Student: The target is an HTH LytTR-type domain-containing protein from Paenibacillus sp. Leaf72: MELMALVRHPEKPGELLNINIKDCWFIETVNRVITYHHADGKKYEAAQSFKDFEGSSHLREMKMMRMDNSNFVRIPAIKHYDQKSRTVFFENNVTEFSKMAYIARKNHTLLQNLMKSQHDHN

Our first reference is this 92-residue minibinder: SEEEERQESLEIIEENIKVYFKYFKYLIKKGRPKKEIFMIFNLLMGLVLVFRLFNEGELNEEVKKILEEAIKEAKKIFGDDPKFKKIVKHFE

Co-folded model of the target and the binder:
């Protein structure tokens, strides 16, 4: 049995759905909301209160990708790493619209070692 | 600082864990269907996994207490159900 996250529907206010945590490229906290970045290319905000369980919708601020320690990135989901900007991407043909996550400077060497290890072991 | 940001994220995740645990216990107390209790249990365990991912594979005392209590309560309801055992295996 795979572990799930309960999230708000991105297009239908007040509706909830379950997503598989395994299918998320990375997870971060943004403005005190756990945010799941799913392989389908969409962002899902966690249902975080009893009011959320009752189907209430929230007004949402524009979110920006941020570099901080609150990011968790699934290494196997990374397709491309731009060392110069310390940015990871989850698709091979990177465009200006591609989903990305910033990597804090302190994590640069760790990320490179993890990606190297992943490729060496297939 | 980066450490302060990480601690804030862990605080937020722990707050969510507490809310889901409270709801889990509420559903049990109200005698809600086993399907609903199981779904909330799975979601609660998912949040504990997320906490562990942010905390270098570790739990703090409060989250560990919640995890142990939730598994104990769920075992009373689901027993040897293979789906339940698979969820618990993530935390063994």

Where do they meet?

Tutor: Binder helix 1 runs past the target's Thr29, Arg32 and Ile34 toward Phe50 and Phe53. Helix 2 reaches target Met4, Leu6 and Ile27, while helix 4 covers target Met1 and Leu3. All structures and binding effects here are computed, not measured.

Student: How does Y26R affect recognition of the target?

Tutor: Predicted recognition is essentially unchanged. Binder Tyr26 has no steady partner, whereas arginine forms a salt bridge with target Glu54. An exposed charge pair may barely repay the cost of shedding water. The reference stays.

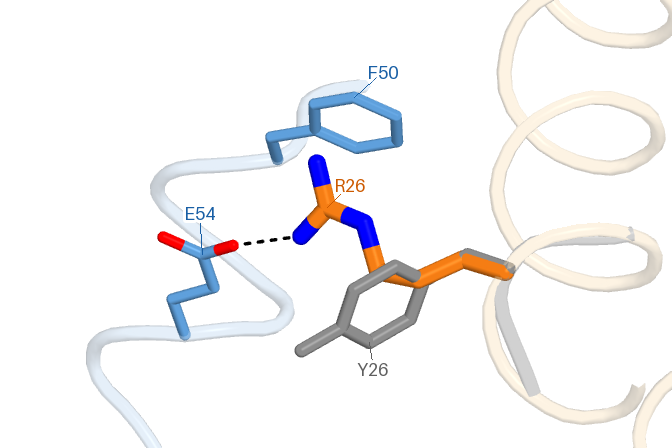
Y26R near target Phe50 and Glu54, with the old side chain gray, the new one orange and target residues blue. In every panel, a dashed line is a polar contact in that particular model; a bond that most other predictions lack is treated as absent in the text.

Student: Do E5A, E8D and L53Q make the association less stable?

Tutor: Yes, predicted stability falls. Shortening binder Glu8 loses its salt bridge to target Arg32, and Ala5 gives up only faint contacts. Binder Leu53 rests on target Phe72, whereas polar glutamine just grazes Ile27. The binder also shifts, so the cause is hard to assign.

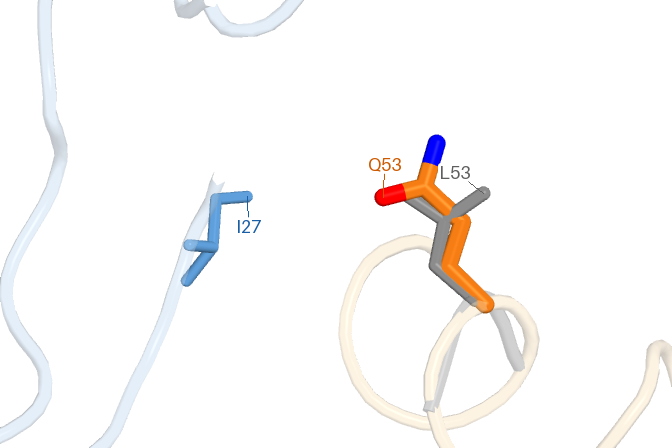
L53Q beside target Ile27.

Student: If the reference acquires H90F, which way does binding move?

Tutor: Probably nowhere; the prediction stays flat. Binder His90 touches target Leu3 and hydrogen-bonds to the Met1 backbone. Phenylalanine lies against both without that bond, and the pose shifts, perhaps an even trade.

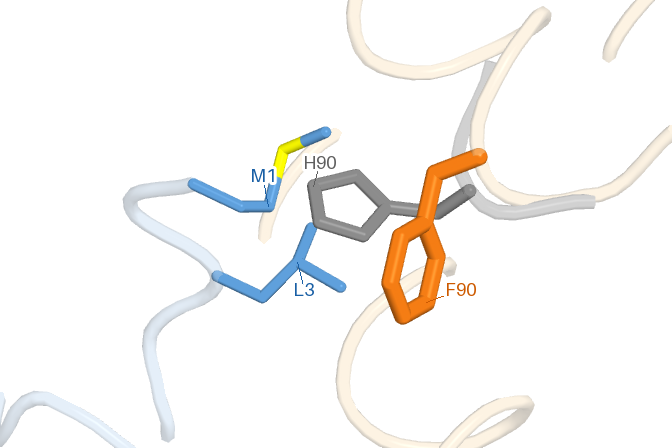
H90F with target Met1 and Leu3.

Student: What do E2R, F38W and L47F do to affinity?

Tutor: They lower predicted affinity sharply. In the reference, binder Glu2 meets target Asn69, binder Phe38 meets target Met1, and binder Leu47 skims target Ile34 and Tyr36. The mutant cannot be placed reliably, so contacts cannot explain the loss.

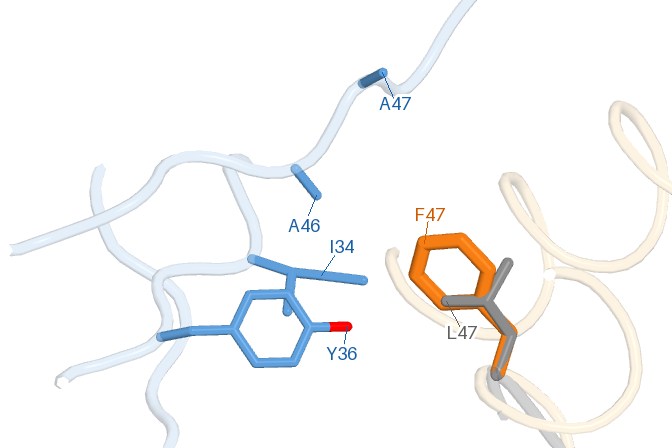
L47F with target Ile34, Tyr36, Ala46 and Ala47.

Student: Will E5Y, V19N, F54Q and H90L let the binder engage more strongly?

Tutor: No, modelled engagement is weaker. Binder Val19 and Phe54 exchange packing, including against target Phe53 and Ile27, for hydrogen bonds to the target backbone. Binder Leu90 keeps only target Leu3, and Tyr5 finds no partner. Polar side chains may be poor cover for these greasy patches.

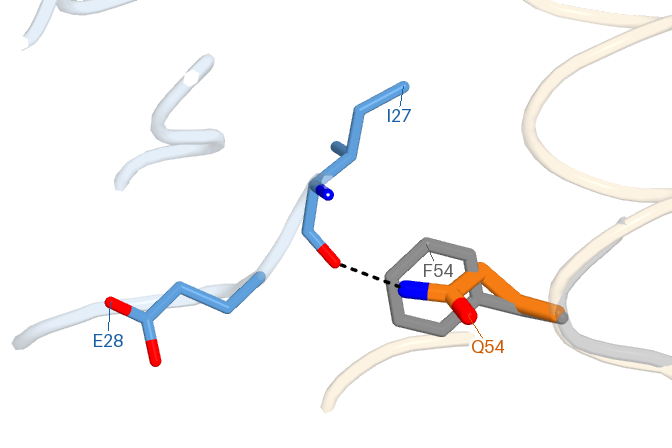
F54Q beside target Ile27 and Glu28.

Student: Does the N16T mutant lose affinity?

Tutor: No, it gains predicted affinity and becomes the reference. Like asparagine, threonine at this helix 1 position sits against target Ile34 and Gln48. Its methyl group may suit Ile34 better, though the contacts don't settle that. The binder shifts and releases target Asn71 and Phe72, suggesting those contacts are dispensable.

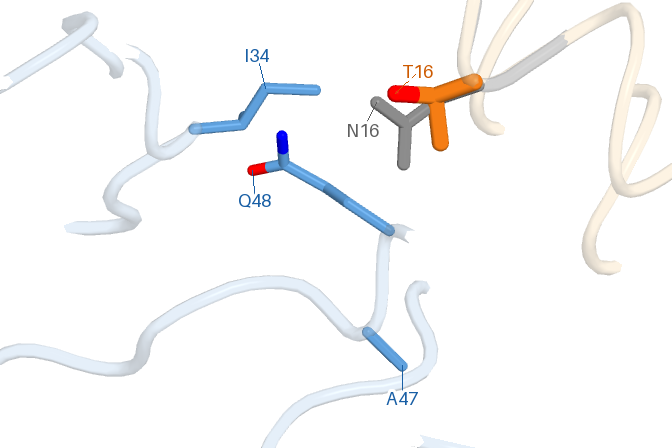
N16T with target Ile34, Ala47 and Gln48.

Student: How does recognition respond to I12M, R32L, L47F and K83E?

Tutor: Predicted recognition suffers greatly. Beforehand, binder Ile12 and Lys83 touch target Arg32 and Met1 respectively, while the binder's own Arg32 and Leu47 make glancing contacts. Afterwards, no trustworthy arrangement emerges. L47F is again present, making it suspect without isolating it.

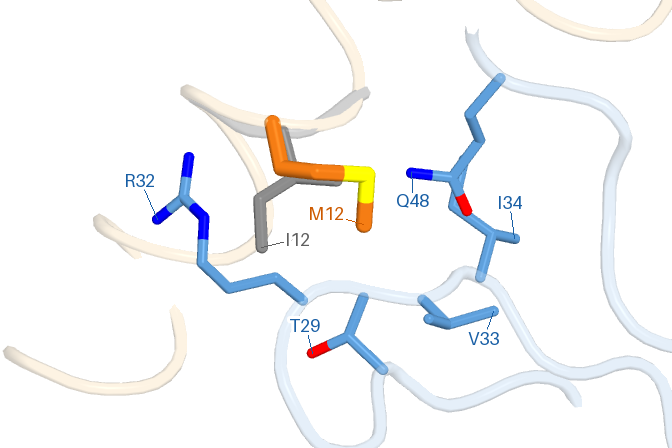
I12M with target Thr29, Arg32 and Ile34.

Student: Do E15M, Y23Q, L43V and L53I destabilise the association?

Tutor: Yes, it is predicted to be far less stable. Methionine cannot keep binder Glu15's salt bridge to target Arg32. Binder Leu43 spans target Met4, Ala5 and Leu6, but valine reaches only Leu6. In the shifted pose, binder position 23 swaps target Leu59 for Met64, and position 53 loses its faint contact.

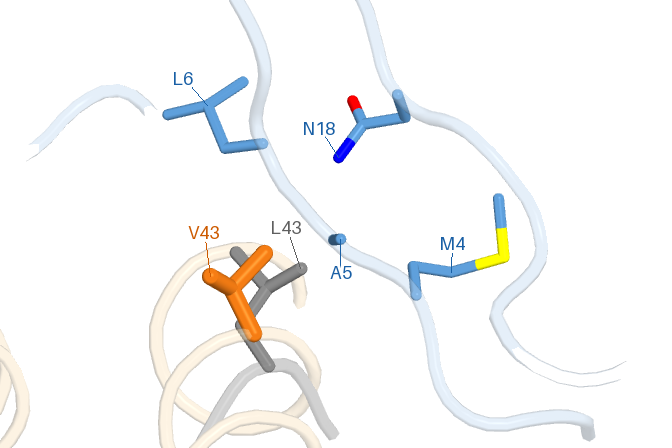
L43V with target Met4, Ala5 and Leu6.

Student: Suppose the reference acquires R32L, N42Y, L43I and K83R. Where does binding go?

Tutor: Steeply downward, in the prediction. Binder Asn42 hydrogen-bonds to the backbone of target Glu2 and Met4; tyrosine keeps only the first bond. Binder Ile43 loses target Ala5 and Arg83 loses target Met1, although Leu32 gains target Met64. A looser hold on the target's N-terminus is a plausible cause.

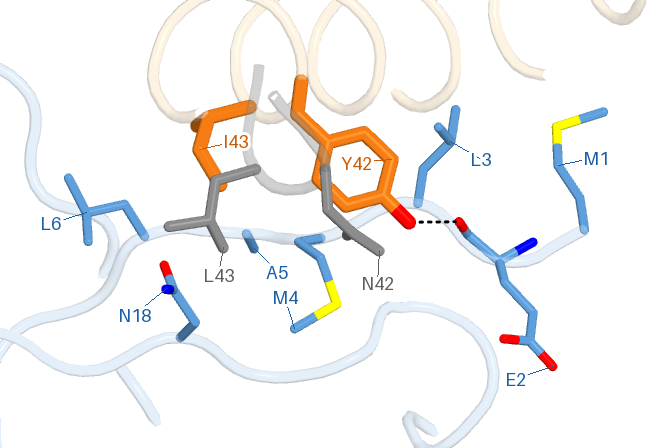
N42Y and L43I along target Met1 through Leu6.

Student: What do E8Q, Y23N, K83V and I87V do to affinity?

Tutor: They lower computed affinity. Binder Gln8 lacks the salt bridge to target Arg32. Binder Tyr23 leans on target Leu59, whereas asparagine scarcely reaches Phe53. Both valines retain target Met1, so the missing ring or charge seems the likelier cost.

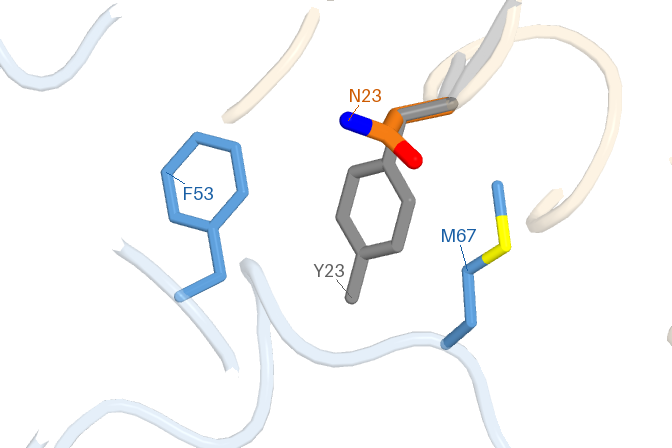
Y23N with target Phe53 and Met67.

Student: Will S9G, T16K, E36A and L43F strengthen engagement?

Tutor: No, expected engagement is much weaker, with no dependable pose. Glycine removes the hydroxyl of binder Ser9, which hydrogen-bonds to target Thr29. Lysine and phenylalanine might crowd target Ile34 and Leu6 respectively. Any relief from removing binder Glu36 near the like-charged target Glu61 is evidently insufficient.

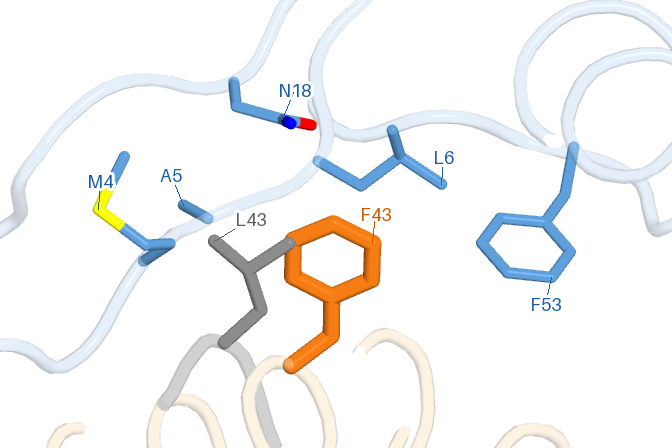
L43F with target Met4, Leu6 and Phe53.

Student: Does Y26R cost affinity now that the binder carries Thr16?

Tutor: No, predicted affinity is preserved. Where tyrosine has no lasting contact, arginine now lies against target Phe50, without the Glu54 bridge. The reference still carries N16T alone.

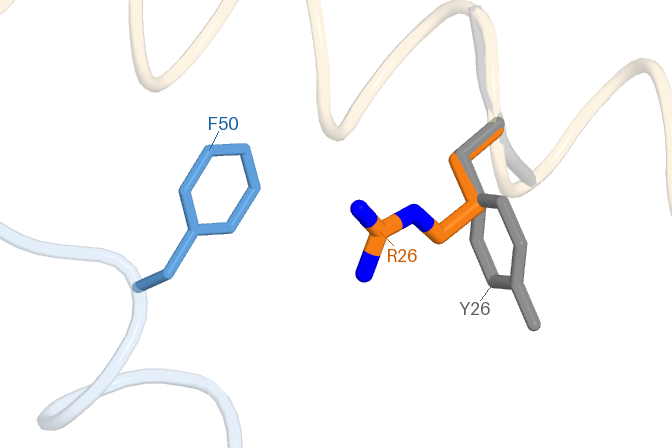
Y26R beside target Phe50.

Student: What is the effect of Y23F, V50T and L53K on recognition?

Tutor: Modelled recognition suffers. Binder position 23 moves from target Leu59 to Phe50 and Phe53. Binder Thr50 keeps target Ile27 and adds a hydrogen bond to Tyr36, while binder position 53 goes from grazing target Ile27 to resting on Ile21. Despite the added contacts, polar groups may be costly beside those isoleucines.

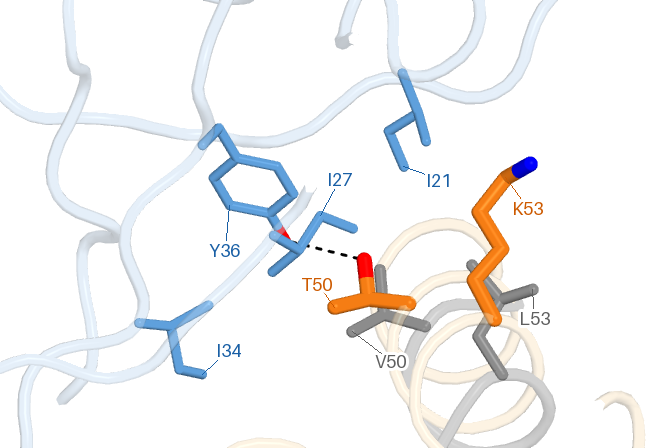
V50T and L53K with target Ile21, Ile27 and Tyr36.

Student: Do S9P, I13K, L27F and L43F make the complex less stable?

Tutor: Yes, predicted stability drops greatly, and the mutant's placement is uncertain. In the reference, binder Ser9, Ile13 and Leu43 contact target Thr29, Ile34 and Met4 through Leu6 respectively; binder Leu27 has no steady partner. Proline could distort helix 1, and lysine puts charge at a hydrophobic contact.

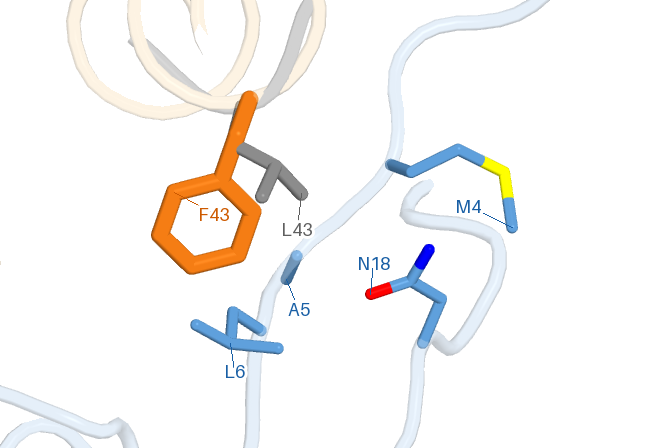
L43F with target Met4, Ala5, Leu6 and Asn18.

Student: If we add K22E, Y26R, L43A and H90F, which way does binding move?

Tutor: Upward, by prediction, and this mutant becomes the reference. Binder Glu22 settles against target Phe50, which lysine only brushes, and Arg26 gains both target Phe50 and the Glu54 bridge. Binder Phe90 adds target Met1 to its Leu3 contact. Binder Ala43 gives up most of leucine's packing, but Tyr20 gains a hydrogen bond to target Leu6's backbone, perhaps because alanine makes room. Y26R and H90F are each neutral on earlier references, so credit belongs to the combination.

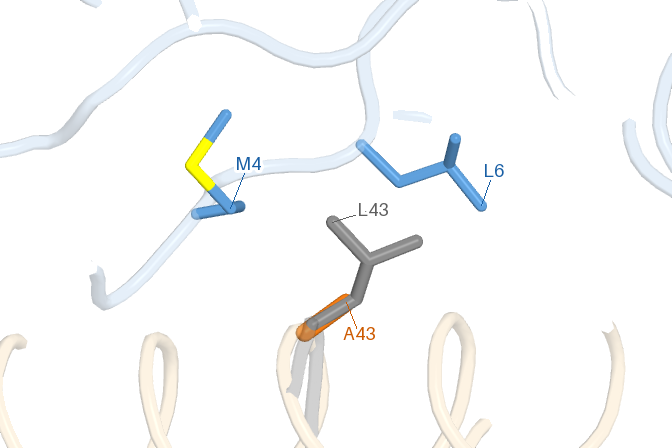
L43A with target Met4 and Leu6.

Student: What do E15Y, Y23F and N42Y do to affinity?

Tutor: They greatly lower predicted affinity. Binder Tyr15 forfeits the salt bridge to target Arg32, and Tyr42 again loses the bond to target Met4's backbone despite wider packing. Binder Phe23 keeps target Phe50 and Phe53 and adds Leu59. Extra packing apparently cannot replace those polar links.

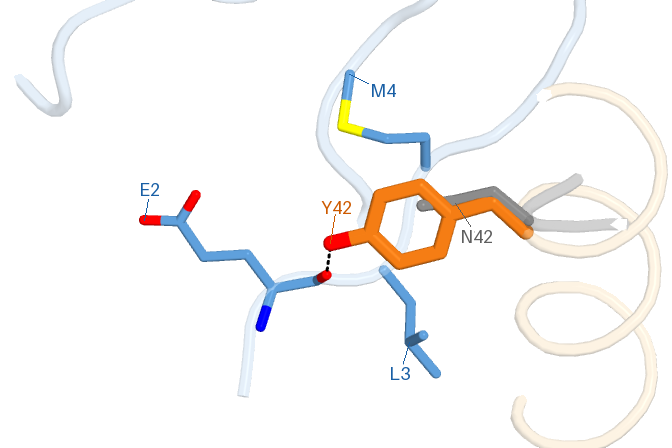
N42Y with target Glu2, Leu3 and Met4.

Student: Will M39I, K83E and K86E let the binder engage more strongly?

Tutor: Yes, predicted engagement strengthens, and all three are kept. Binder Lys86 hardly reaches target Met1, whereas glutamate rests against it and hydrogen-bonds to its backbone, possibly favoured by the positive N-terminus. Binder Ile39 keeps target Met62 but sheds methionine's contacts with Asn18 and Leu59. Binder position 83 has no steady contact either way. No mutant separates these contributions.

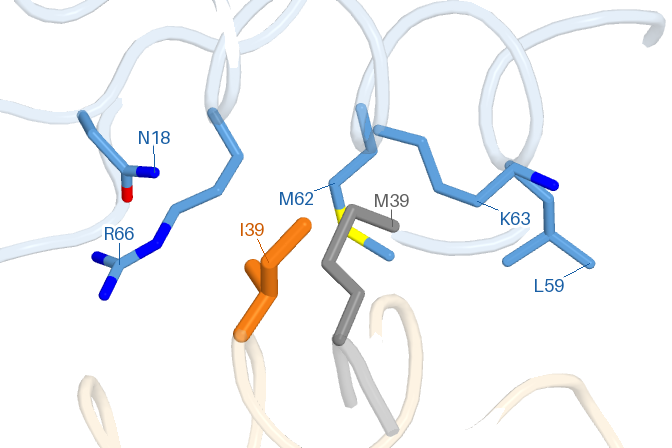
M39I with target Asn18, Leu59 and Met62.

Student: Which design is best overall?

Tutor: That last mutant, predicted to bind far better than the start, with a confidently modelled interface. It carries N16T, K22E, Y26R, M39I, L43A, K83E, K86E and H90F: SEEEERQESLEIIEETIKVYFEYFKRLIKKGRPKKEIFIIFNALMGLVLVFRLFNEGELNEEVKKILEEAIKEAKKIFGDDPEFKEIVKFFE

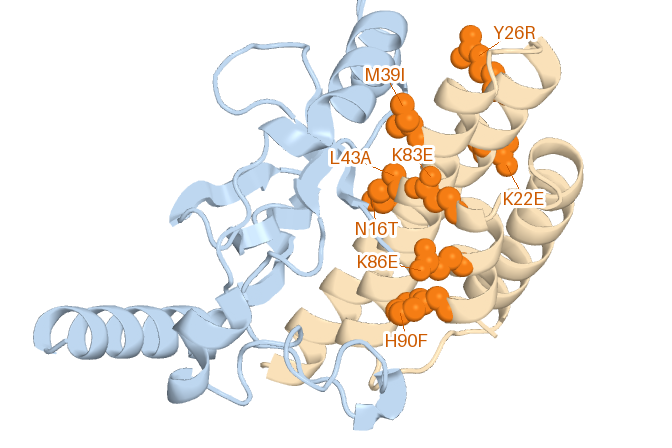
The final complex, with the target pale blue, the binder pale orange and side chains that differ from the start as orange spheres.

Student: What does this target want from a binder?

Tutor: Along binder helix 1, the predictions favour small hydroxyl-bearing residues: Ser9 at target Thr29, and Thr16 at target Ile34 and Gln48. They favour aromatic Tyr20 and Tyr23 against the target's Leu6, Phe50 and Phe53 patch, flanked by binder Glu15 and Arg26 pairing with target Arg32 and Glu54.

At the target's N-terminus, they favour backbone hydrogen bonds from binder Asn42 and Glu86, a small Ala43, and hydrophobic Ile87, Phe90 and Phe91 around target Met1 and Leu3. Nonpolar binder Val50 and Phe54 cover target Ile27.

They disfavour aromatic bulk at binder positions 42, 43 and 47, polar replacements at 23, 50, 53 and 54, helix breakers at 9, and losing the charge at 15. Those cautions are inferred from combined mutations; only N16T shows a predicted gain on its own.